The target is an IS110 family transposase.

Target sequence: MIENLKTIPGVSSKTIAAVISECGDLSRFKTPIKFIGYLGLFPTENSSGNSKSTGHLSKRGSSLAKHALYMASVSCLLHNKELKQYYDTKKSQGKSKQEGIIAVARKLATIIYSIFRYNTPYDPSRVFSKS

Starting antibody Fv, with heavy (HC) and light (LC) chains each numbered sequentially: VH: EVQLVQSGAEVKKPGASVKVSCKASGYTIADYIMYWVRQAPGQGLEWIGEISSKFRYTNFNEKFKSRATLTVDTSTSTAYLELSSLRSEDTAVYYCARLGYDDYWGQGTLVTVSS VL: DIQMTQSPSSLSASVGDRVTITCKASQNIGSYLAWFQQKPGKAPKGLIRSAKYLESGVPSRFSGSGSGTDFTLTISSLQPEDFATYYCQQDTIFYVTFGQGTKVEIK

None of these binders has been made or assayed, so every structure and binding effect here is a prediction.

The first variant combines LC D91N and LC F94D, and is expected to be a much weaker binder than the start. Originally, LC D91 forms a salt bridge with target K97, and LC F94 rests on target V74 and L78. The variant has no reliable pose, but neutralizing the lysine's partner and placing a carboxylate beside hydrophobic residues could both be costly. The start remains the reference.

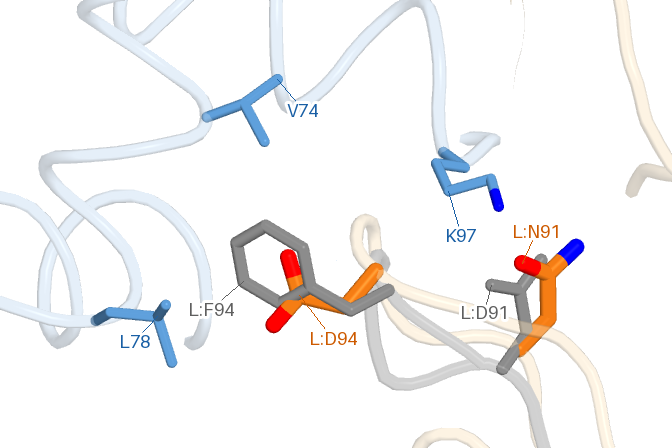
LC F94D and LC D91N overlaid on the earlier pose near target V74, L78 and K97, with old side chains gray, new ones orange and target residues blue. Each close-up shows one of several predicted models, with close polar atoms joined by dashes; the text follows the consensus of the predictions, so the two can differ.

With HC R56F, LC R49G and LC Y53F, the predicted effect is strongly negative. In the reference, HC R56 and LC Y53 hydrogen-bond to the backbone of target S63 and S92, respectively, while framework residue LC R49 grazes target G94. Phenylalanine's side chain can make neither bond, though without a dependable pose the cause stays open.

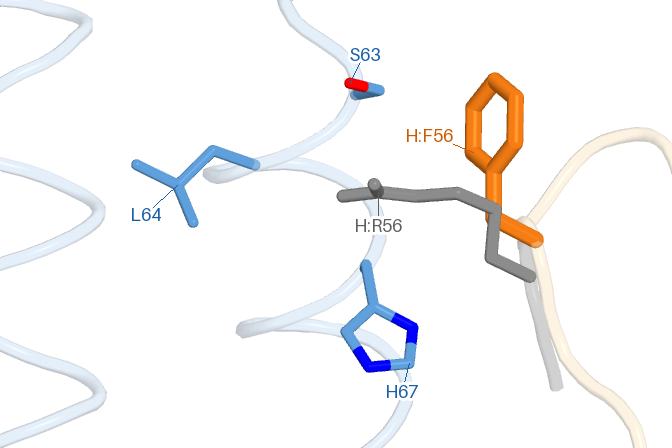
HC R56F beside target S63, L64 and H67.

Pairing HC F55N with HC Y101E is also expected to give a far weaker binder, with no convincing placement. HC F55 in CDR-H2 normally nestles among target K66, Y70, Q98 and I102, and HC Y101 lies against target E99. Asparagine probably underfills that pocket, and glutamate may repel target E99.

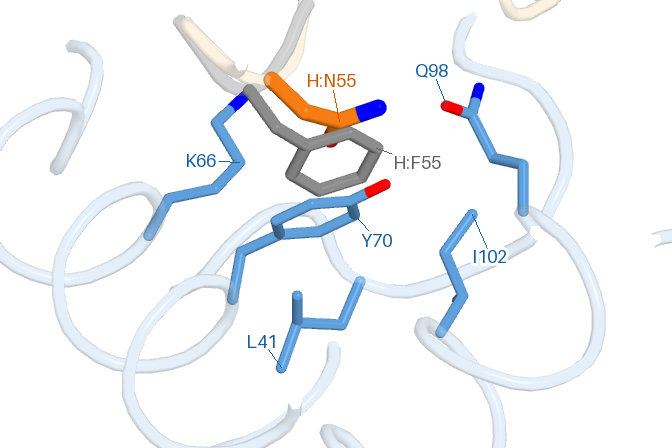
HC F55N overlaid on the earlier pose, among target K66, Y70, Q98 and I102.

HC F55W alone has an essentially neutral predicted effect, so the reference stands. Tryptophan retains target K66, Y70 and I102 and reaches L41, but gives up target Q98 and a backbone hydrogen bond to target H67. The pocket seems to accept a larger aromatic without rewarding it.

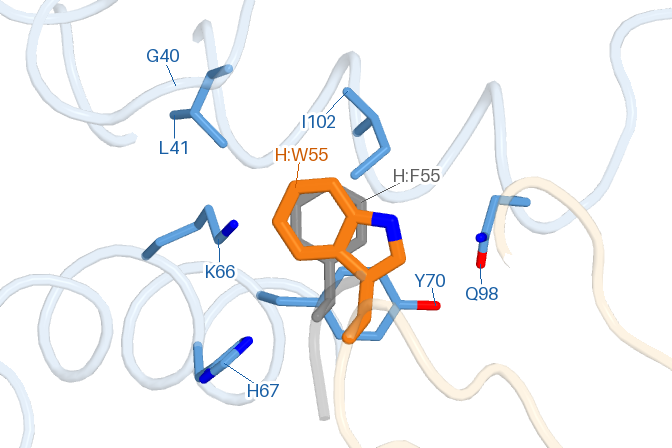
HC F55W among target L41, K66, Y70 and I102.

The variant with HC K54R and LC Y53F is expected to be a stronger binder, and becomes the reference. Where lysine only brushed target T44 and K66, arginine lies against target L57, despite the nearby positive charge of K66. LC F53 trades its predecessor's hydrogen bond for broader contact along target S92, Q93 and G94. Better packing at either site could explain the gain.

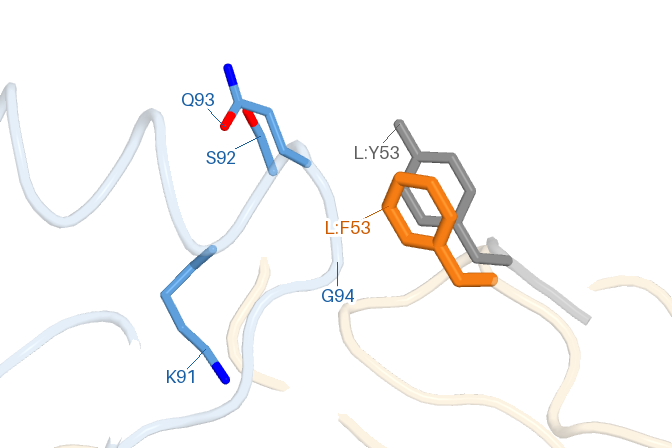
LC Y53F alongside target S92, Q93 and G94.

Adding HC D102Y, LC S56D and LC D91Y has a large negative predicted effect. The first two positions have no persistent target contact in the reference, whereas LC D91 pairs with target K97. No trustworthy pose emerges, but replacing that acid with a bulky ring is the likeliest culprit.

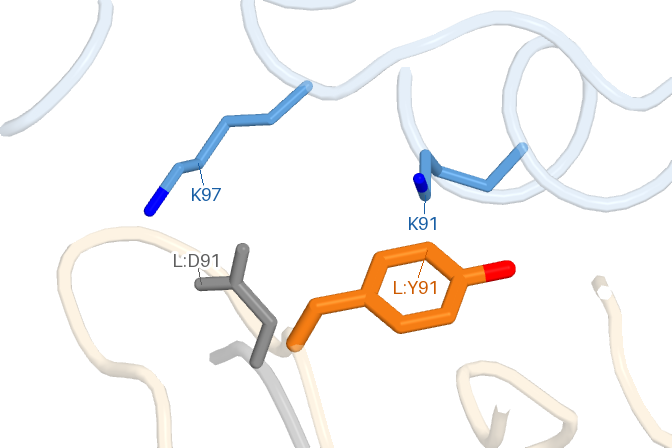
LC D91Y overlaid on the earlier pose near target K91 and K97.

HC Y57F, LC F53N and LC I93L together are expected to make a much weaker binder. In the reference, HC Y57 covers target Y70 and M71, LC F53 follows target S92 to G94, and LC I93 fits among target V74, L77, K97 and I101. A missing hydroxyl, a missing ring or altered branching could each matter, and the uncertain pose cannot separate them.

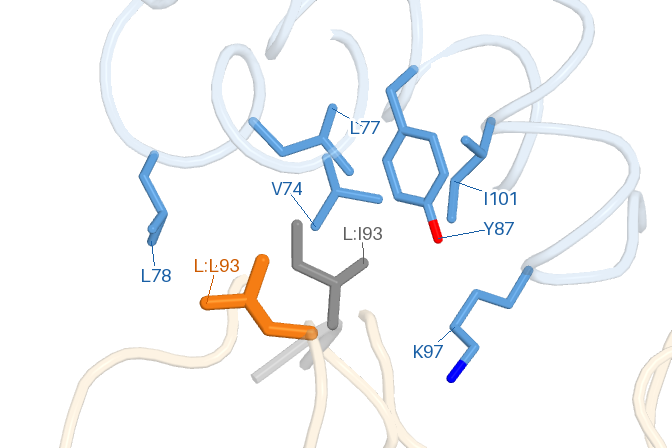
LC I93L among target V74, L77, K97 and I101.

For HC Y101S, LC I93V and LC V96D, the predicted effect is again strongly negative. The swaps shrink HC Y101, which now sits against target S96, trim LC I93 in its hydrophobic niche, and put a charge where LC V96 skims target K97. Burying an aspartate might be expensive, but there is no reliable pose to check.

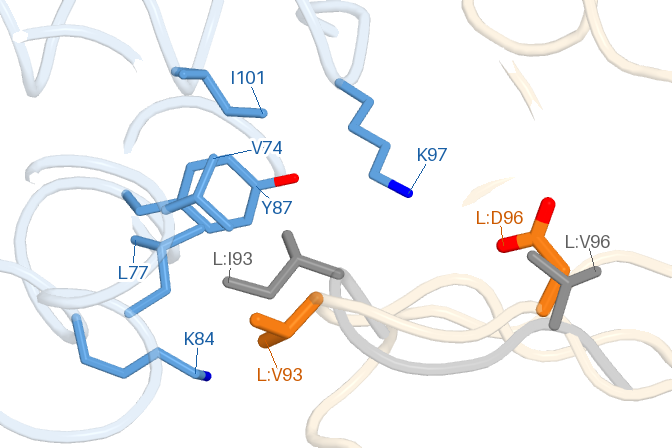
LC I93V and LC V96D near target V74, L77, K97 and I101.

HC R54W by itself is expected to be a far weaker binder. The side chain leaves target L57 for L41, K66 and I102, and the pose shifts. Neighboring HC F55 loses target K66 and picks up I101, while LC R49 settles against target G94. The tryptophan appears to compete for the pocket HC F55 already fills.

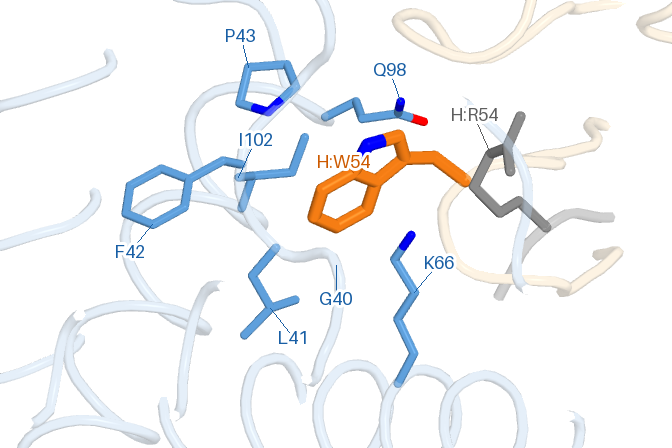
HC R54W near target L41, K66 and I102.

The predicted effect of HC T28Y, LC Y32Q and LC F53N is negative. HC Y28 finds no lasting partner where threonine brushed target H56. LC Q32 keeps the hydrogen bond to target D88 but loses Y87, and LC N53 hardly reaches target S92. Elsewhere, HC A30 gains a backbone hydrogen bond to target Q98, while HC Y35 loses target K97 and LC R49 loses its bond to target G94. Reduced aromatic packing is a plausible cause.

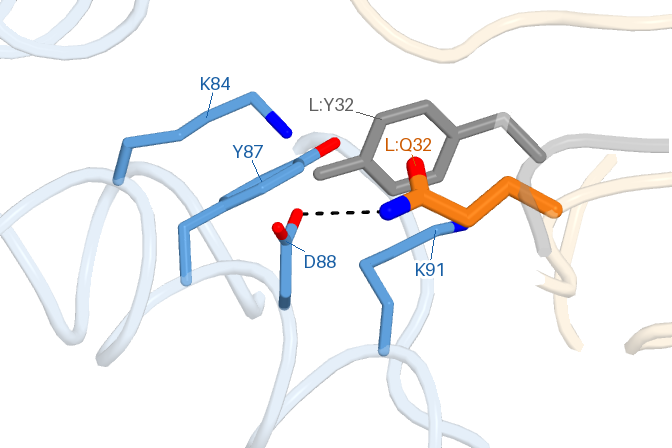
LC Y32Q facing target Y87, D88 and K91.

Combining LC G30Y, LC E55Q and LC Y95S is expected to yield a stronger binder, and all three enter the reference. LC Y30 in CDR-L1 leans on target K84, where glycine offered nothing, while the other two positions have no steady target contact before or after. HC Y35 also gains a hydrogen bond to target K97, as HC D31 loses one to target Q98. The new ring is the most visible explanation, though indirect contributions remain possible.

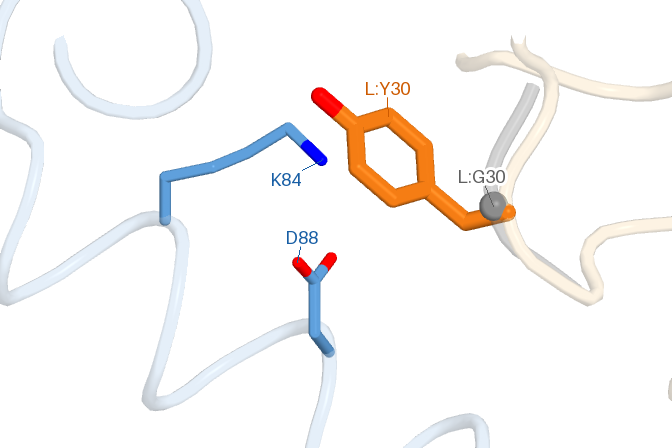
LC G30Y beside target K84 and D88.

LC Y32F with LC R49G has a strongly negative predicted effect. In the reference, LC Y32 hydrogen-bonds to target K84 and D88, and LC R49 to the backbone of target G94. The variant cannot be placed with confidence, perhaps because both swaps strip away hydrogen-bonding groups.

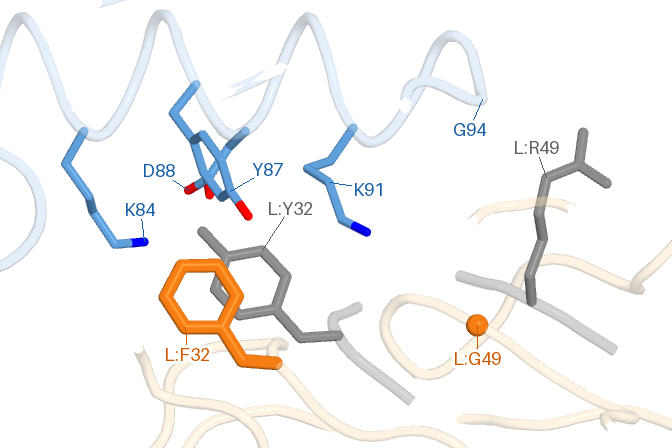
LC Y32F and LC R49G near target K84, D88, K91 and G94.

On its own, LC I93V is expected to give a stronger binder, and it joins the reference. Valine keeps isoleucine's current contacts with target L77, Y87, K97 and I101 and adds V74, suggesting that the smaller branched side chain fits more comfortably. The earlier loss involving this swap therefore probably came from its companions, although the background has since changed.

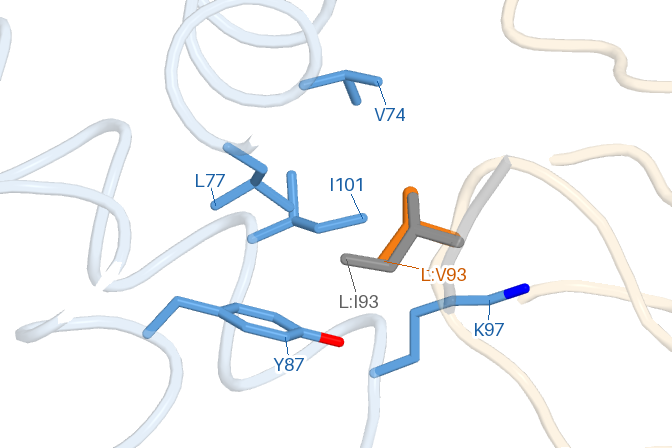
LC I93V among target V74, L77, Y87, K97 and I101.

HC Y101T leaves predicted binding about the same and is not kept. The CDR-H3 tyrosine only skims target G94, S96 and E99, while threonine hydrogen-bonds to that glutamate. The new bond may merely replace one with water.

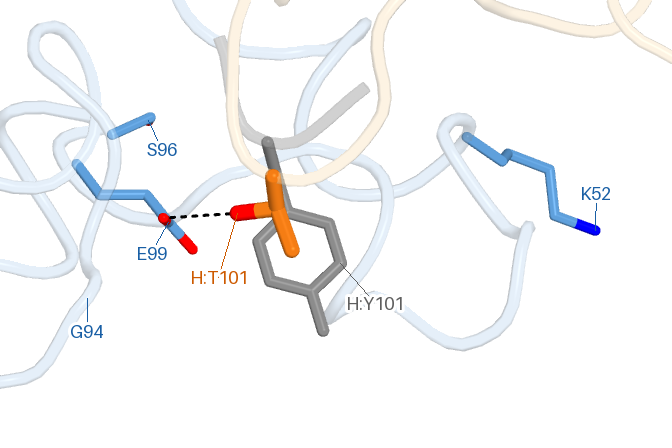
HC Y101T near target G94, S96 and E99.

The best design carries HC K54R plus LC G30Y, Y53F, E55Q, I93V and Y95S. It is expected to be a much stronger binder than the start, and its interface is modelled with confidence.

Final sequence: VH: EVQLVQSGAEVKKPGASVKVSCKASGYTIADYIMYWVRQAPGQGLEWIGEISSRFRYTNFNEKFKSRATLTVDTSTSTAYLELSSLRSEDTAVYYCARLGYDDYWGQGTLVTVSS VL: DIQMTQSPSSLSASVGDRVTITCKASQNIYSYLAWFQQKPGKAPKGLIRSAKFLQSGVPSRFSGSGSGTDFTLTISSLQPEDFATYYCQQDTVFSVTFGQGTKVEIK

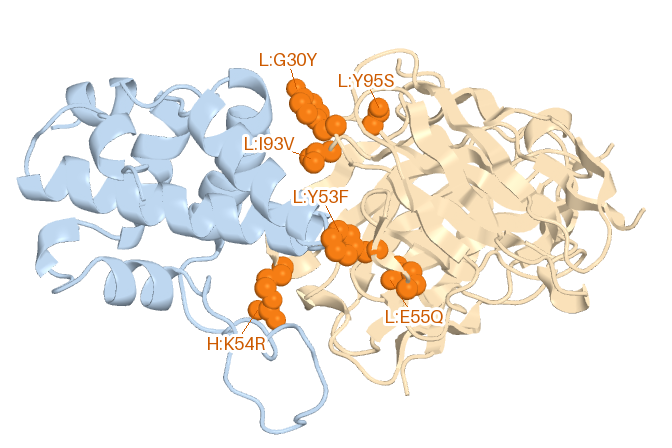
The final complex, with the target pale blue, the binder pale orange and side chains that differ from the start as orange spheres.

Against this target, the predictions favor surrounding its K97 with acids at HC 50 and LC 91, supported by HC Y35. They favor an aromatic at HC 55 against target Y70 and I102, flanked by arginines at HC 54 and 56, with HC Y57 covering target M71. The hydrophobic patch around target V74, L77 and L78 suits a compact valine at LC 93 and phenylalanine at LC 94. Along target K84 to G94, the preferred arrangement is tyrosines at LC 30 and 32, phenylalanine at LC 53 and a hydrogen-bonding arginine at LC 49.

The clearest thing to avoid is tryptophan at HC 54. The predictions also disfavor losing the LC 91 acid, replacing well-packed aromatics with small polar residues, or removing the hydrogen-bonding groups at LC 32 and 49, though those lessons all come from combined swaps.